Q: The target is a cupin domain-containing protein from Campylobacterales, possibly a single domain of it: MNIFENLNIPKVGENFEALYEKDGILIERIISSDTPDIKEYSQPYDEWLVLLKGEATLEINHEMILLEVGDTKLIKKDTPHKVISTKKGTIWLCIHLKNR

The starting design is a 92-residue minibinder: MSEEEYYREAAEAFLYLARNPRLALIAVAILRYALANGFGDYIAEEARRRLSEEDYRRVEEVFREEPGIRVSEEQFRRIVRVARRRIREERQ

Structure prediction before any mutation:
């Protein structure tokens, strides 16, 4: 599988595709529209992500954080966050560390 | 970069962001940083002079509705740089 191919860019929000899930580790490809789903997320586990294509802005604990291609971010468990803005076709790789 | 150039770059970035409804919250974050750091009146004056009435009202409403939005100095500089890059790309 090539992470940059066979993209399904949603009309609104994000498309989540599981690439790997075993032993409490979930790896997802996330593809964003230009109209992100404005929802507050707060997970009971750590989440690590990297932006592979496009641009995005997150709000993490009310702080705006702009991500460019190659930027990574660790979102610690129980941390409220939202996707505020994305370029159409933005690709994220996200790793959920559900076993702590 | 001189202090005056820095303020002008921030104002141009703010106006670009403010003119796009999807980016208004980011524009407000930039304005709050400027206010906290002593140059917000400059940006607010540029907004009054150079934004359409519609764009100005939208920013004012978001500013009122999102009092807690902030940006670090590092993120402010990055946002300004990215906005200025987008402006240059769109002119070509």
């Amino acid at each position: 599988m090539n992470i940059f191919e066979n993209l399904n860019i949603p009309k609104v929000g994000e498309n989540f595709e599981a690439l790997y899930e075993k032993d409490g580790i979930l790896i997802e490809r996330i593809i964003s529209s230009d109209t992100p789903d404005i929802k507050e997320y707060s997970q009971p586990y750590d989440e690590w992500l990297v932006l592979l294509k496009g641009e995005a802005t997150l709000e993490i604990n009310h702080e705006m954080i702009l991500l460019e291609v190659g930027d990574t971010k660790l979102i610690k468990k129980d941390t409220p966050h939202k996707v505020i803005s994305t370029k159409k076709g933005t690709i994220w790789l996200c790793i959920h560390l559900k076993n702590r | 970069m001189s202090e005056e150039e820095y303020y002008r770059e921030a104002a141009e970035a703010f106006l670009y962001l403010a003119r796009n409804p999807r980016l208004a919250l980011i524009a407000v974050a930039i304005l709050r940083y400027a206010l906290a750091n002593g140059f917000g009146d400059y940006i607010a004056e540029e907004a009054r002079r150079r934004l359409s009435e519609e764009d100005y009202r939208r920013v004012e409403e978001v500013f009122r509705e999102e009092p807690g939005i902030r940006v670090s100095e590092e993120q402010f500089r990055r946002i300004v740089r990215v906005a200025r890059r987008r402006i240059r790309e769109e002119r070509q």

How does it sit on the target?

A: All structures and binding effects here are computed, not measured. The binder's loop residue R70 pairs backbone to backbone with target H62 and M64, while binder I69 rests on target E59 and M64. From binder helix 5, Q75, R78, I79 and V82 gather around target L66, and R78, R81, R85 and R86 form salt bridges with an acidic patch, target E55, E68 and D71. Elsewhere, binder R22 pairs with target D34, and binder L25 and I26 cover target I84, T57 and M64.

Q: What is the verdict on the binder mutations S72H+R78Y+I79V+R86Y: tighter, looser, or the same binding?

A: Much looser, by prediction. The variant has no reliable pose, so its contacts are unknown. The tyrosines remove charges that pair with target E55, E68 and D71, and valine offers target L66 less bulk. Either effect could contribute.

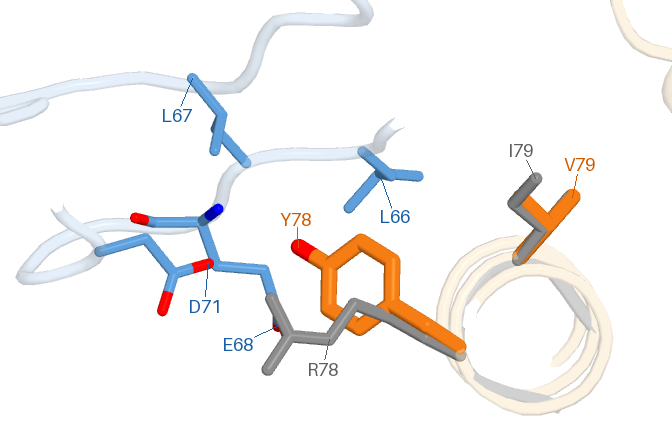
R78Y+I79V overlaid on the earlier pose near target L66, L67, E68 and D71, with old side chains gray, new ones orange and target residues blue. Here and below, any dashes link polar atoms that lie close in one sampled model; the discussion ignores those that don't recur across predictions.

Q: Is S72Y+Q75Y neutral as far as binding goes?

A: No, it is predicted to be very detrimental, again without a trustworthy placement. In the incumbent, binder S72 only grazes target E63, but Q75 lies against target I65 and hydrogen-bonds to the target L66 backbone. A bulky ring may not fit there.

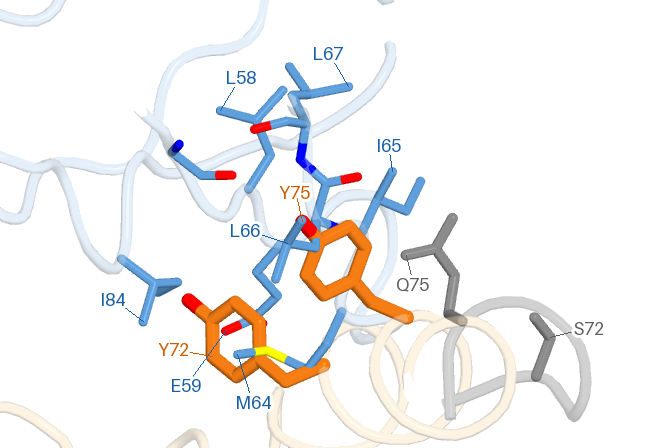
S72Y+Q75Y overlaid on the earlier pose, with target residues including M64, I65 and L66.

Q: Does A29I+I69T+I79M+R81K reduce the binder's affinity?

A: Yes, predicted affinity falls sharply. Binder I29 gains packing against target M64, T69 adds a hydrogen bond to target E59, and M79 still meets target L66. However, K81 loses the salt bridge to target E68, and binder I26 leaves target M64. These losses may outweigh the gains.

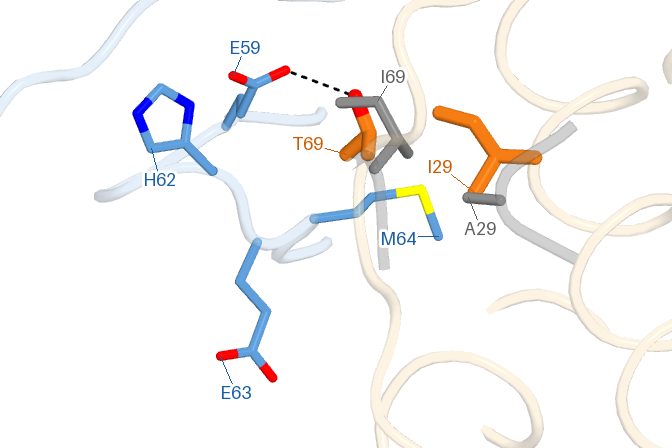
A29I+I69T beside target E59, H62, E63 and M64.

Q: Would I79R+R81M count as affinity-maturing?

A: No, it severely erodes modelled affinity, and no dependable pose emerges. It puts a charge where binder I79 meets the hydrophobic target L66 and removes the charge paired with target E68. Both are plausible costs.

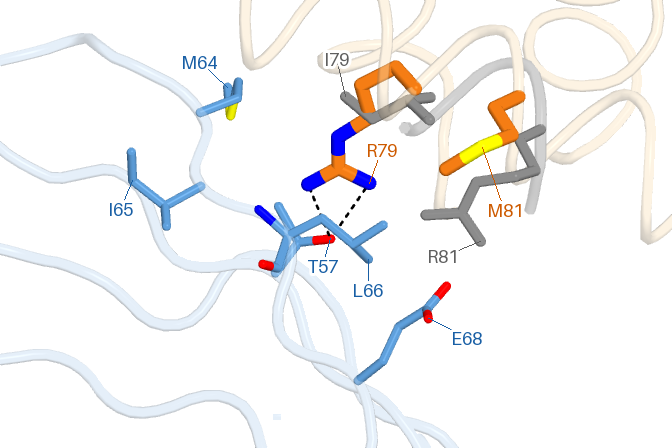
I79R+R81M with target T57, M64, I65, L66 and E68.

Q: Is N20D+G68R a gain-of-affinity change?

A: Yes, predicted affinity improves, and this becomes the incumbent. Binder G68, in a loop, hardly reaches target H62, whereas arginine's long side chain lies against it. Position 20 has no lasting contact either way, so G68R is the likelier contributor, though neither mutation appears alone.

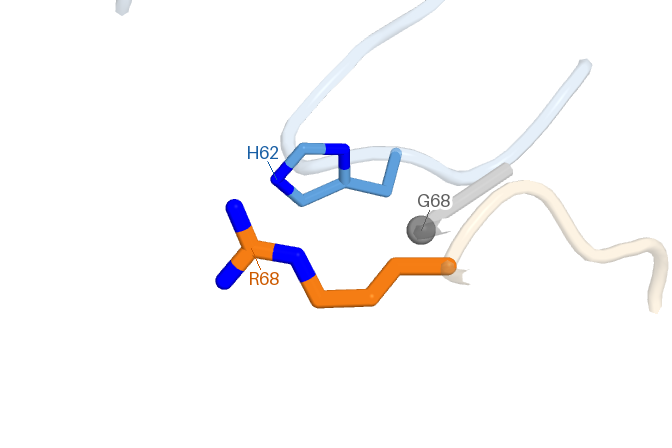
G68R beside target H62.

Q: Tighter, looser, or the same with I69M+R86M?

A: Far looser, in the prediction. Binder I69 touches target E59, H62 and M64, but methionine keeps only the last. M86 gives up the salt bridge to target E55, and binder I26 and R70 also lose packing, suggesting a disturbance that spreads beyond the mutated sites.

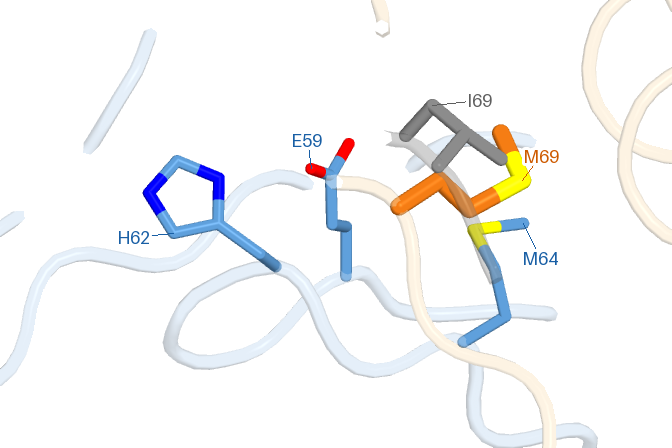
I69M beside target E59, H62 and M64.

Q: Is R78K neutral for binding?

A: No, it is predicted to be beneficial, and it is carried forward. On helix 5, lysine keeps the hydrogen bond to the target L66 backbone, the packing against target L66 and E68, and the salt bridge to target D71. It drops the bridge to target E68, so the contacts do not explain the gain.

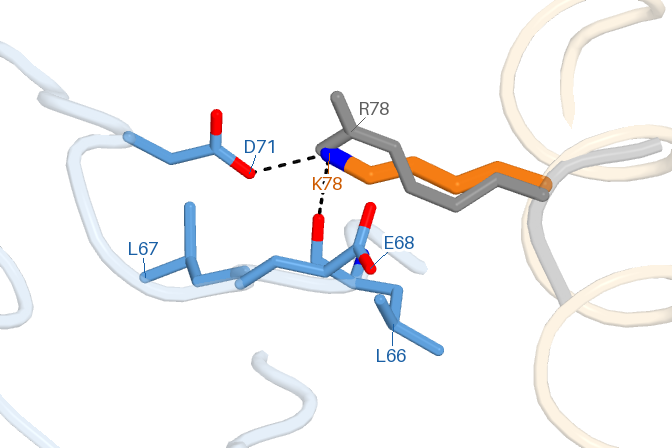
R78K beside target L66, L67, E68 and D71.

Q: Does L23K+A29S+E54A+R86D reduce affinity?

A: No, computed affinity increases, and all four join the incumbent. Binder position 86 trades its salt bridge with target E55 for one with target K87, although aspartate sits near the like charge of target E55. Position 23 still brushes target S85, 29 still meets target M64, and 54 stays off the interface. Binder R22 also regains a hydrogen bond to the target D34 backbone. The new pairing may help, but its share is unknown.

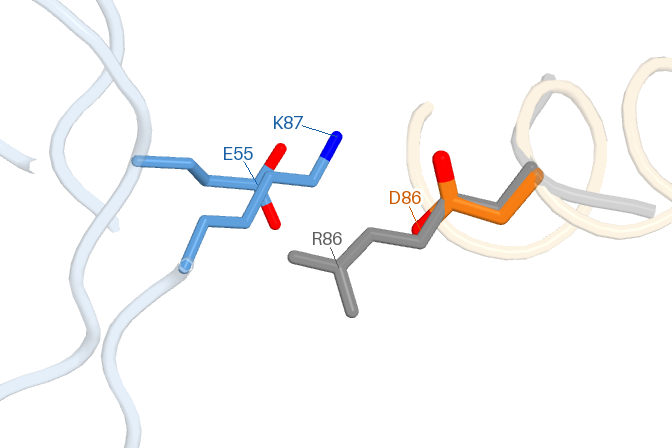
R86D with target E55 and K87.

Q: Would I26L+R70H be considered affinity-maturing?

A: No, it erodes predicted affinity. On helix 2, binder position 26 shifts from target T57 and I84 to target M64. Binder H70 preserves the backbone pairing, but its additional hydrogen bond goes to the backbone of target H62 instead of N61. Either rearrangement might be responsible.

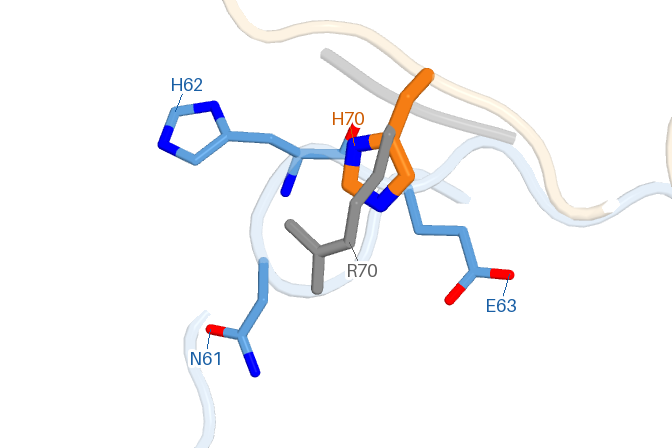
R70H beside target N61, H62 and E63.

Q: Does R68Q+R70L+Q75N+R81D bring a gain in affinity?

A: No, it greatly reduces expected affinity. Binder Q68 and N75 retain their predecessors' contacts. L70 keeps the backbone pairing but loses the hydrogen bond to target N61 and the packing against target H62 and E63, while D81 forfeits the bridge to target E68. That casts suspicion on binder positions 70 and 81.

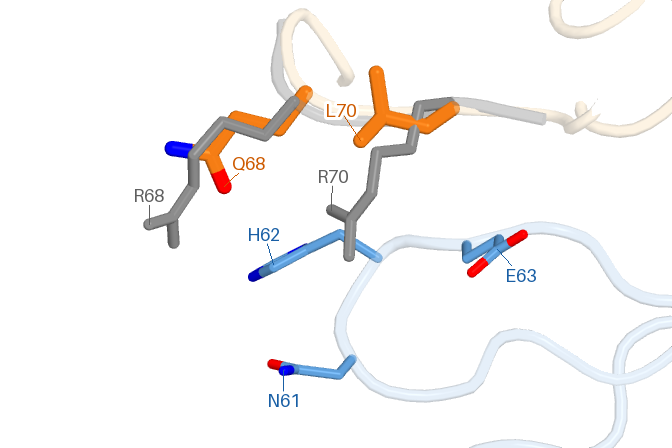
R68Q+R70L beside target N61, H62 and E63.

Q: What is the verdict on K23A+K78D+I79M+D86N?

A: Much looser, as modelled, with no credible pose. Aspartate at binder position 78 would face the acidic target E68 and D71, and neutral N86 cannot form a salt bridge with target K87. Poor charge matching is a reasonable guess, though I79M could also matter.

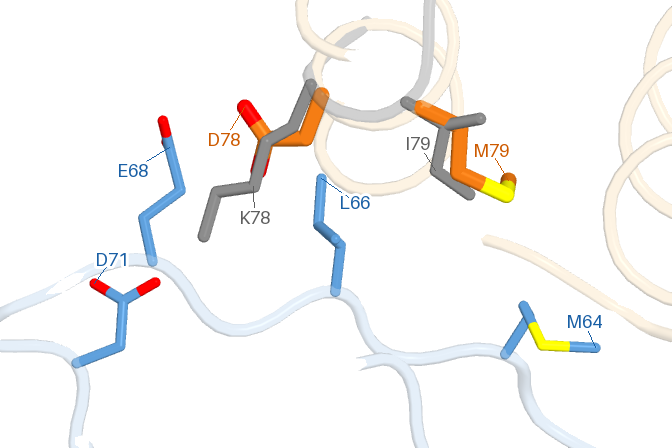
K78D+I79M overlaid on the earlier pose near target M64, L66, E68 and D71.

Q: Is F63Y+I69L a neutral change?

A: Yes, about neutral by prediction, so the incumbent stays. Binder position 63, on helix 4, has no stable contact with either ring. L69 holds target E59 and M64 but lets go of target H62, while binder I26 picks up target M64.

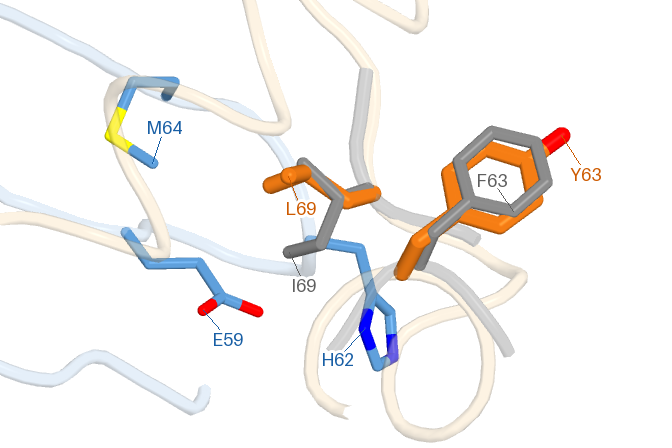
F63Y+I69L with target E59, H62 and M64.

Q: Does I69L alone reduce affinity?

A: No, predicted affinity seems steady, and the mutation is not kept. Leucine again meets target E59 and M64 without H62, which suggests that this particular contact with the histidine is dispensable.

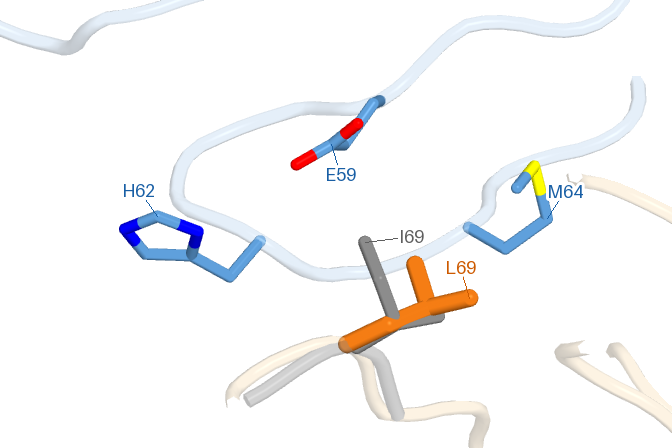
I69L beside target E59, H62 and M64.

Q: Would I69E+R70N mature affinity?

A: No, computed affinity drops steeply. Both loop positions lose their steady contacts, including the backbone pairing with target H62 and M64, and binder L25 and I26 lose some packing. Glutamate may be repelled by target E59 and dislodge the loop, though its effect cannot be separated from that of R70N.

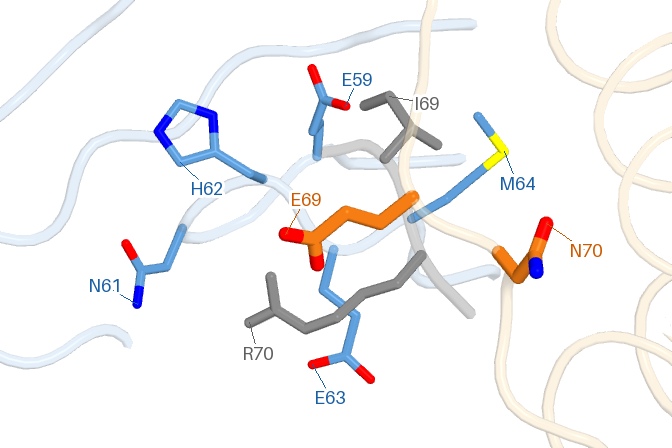
I69E+R70N with target E59, N61, H62, E63 and M64.

Q: Is Y7K+F63Y a gain-of-affinity pair?

A: No, predicted affinity is essentially unchanged, and neither is adopted. These positions, on binder helices 1 and 4, make no persistent target contact before or after, which probably explains the indifference.

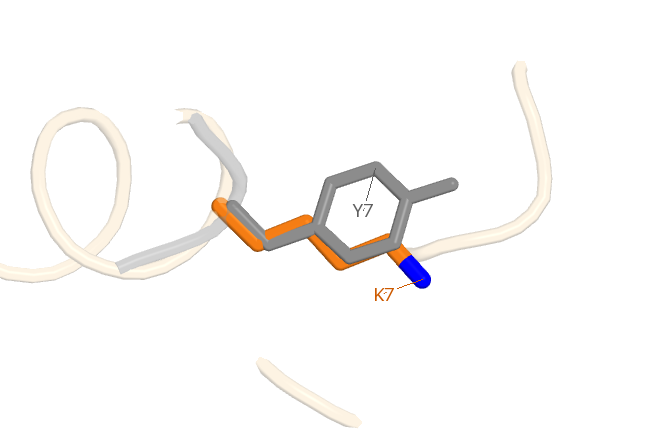
Y7K, with no target residue close enough to draw.

Q: Tighter, looser, or the same for A36K+I69L?

A: About the same, as modelled, so the incumbent stands. Binder position 36, on helix 2, stays out of contact. L69 again keeps target E59 and M64 while releasing target H62, and binder I26 gains target M64.

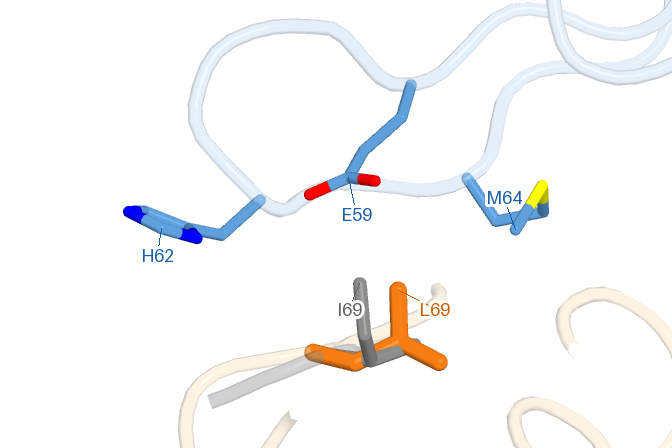
I69L with target E59, H62 and M64.

Q: Is D55A neutral as far as binding goes?

A: Yes, it is predicted to be roughly neutral and is not retained. Neither side chain at this helix 4 position engages the target. Binder R22 gains a hydrogen bond to target T35 and binder R68 loses one to target H62, with no evident net effect.

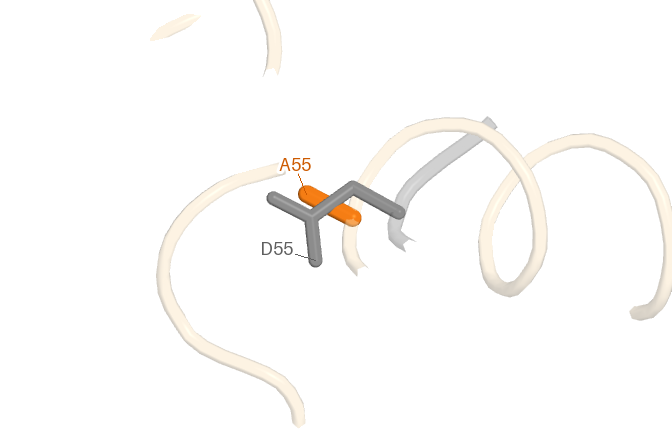
D55A, with no target residue near enough to show.

Q: Which design is best overall?

A: The one carrying N20D+L23K+A29S+E54A+G68R+R78K+R86D, which has a confidently modelled interface and is predicted to bind far better than the start: MSEEEYYREAAEAFLYLARDPRKALIAVSILRYALANGFGDYIAEEARRRLSEADYRRVEEVFREEPRIRVSEEQFRKIVRVARRDIREERQ

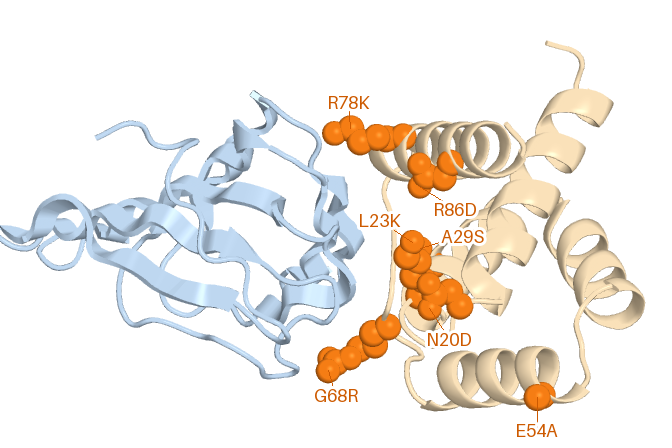
The final complex, with the target pale blue, the binder pale orange and side chains that differ from the start as orange spheres.

Q: What does this target want from a binder?

A: The predictions favor a loop that pairs its backbone with target H62 and M64. In that loop, they favor a side chain at binder position 68 long enough to reach target H62, isoleucine or leucine at 69 against target M64, and arginine at 70 along target N61 to E63. Nearby, binder R22 supplies a charge for target D34, and the hydrophobic L25 and I26 cover target T57, M64 and I84.

On binder helix 5, they favor Q75 bonding to the backbone of target L66, with nonpolar I79 and V82 against that leucine. Positive residues at binder positions 78, 81 and 85 match the acidic patch, with lysine preferred to arginine at 78, while aspartate at 86 can pair with target K87.

The predictions argue against polar residues or methionine at binder position 69, losing the positive charge at 78, and replacing R70, Q75, I79 or R81. These warnings all come from combined mutations, so individual blame is uncertain. The mutations at binder positions 7, 36, 55 and 63, off the interface, make little predicted difference.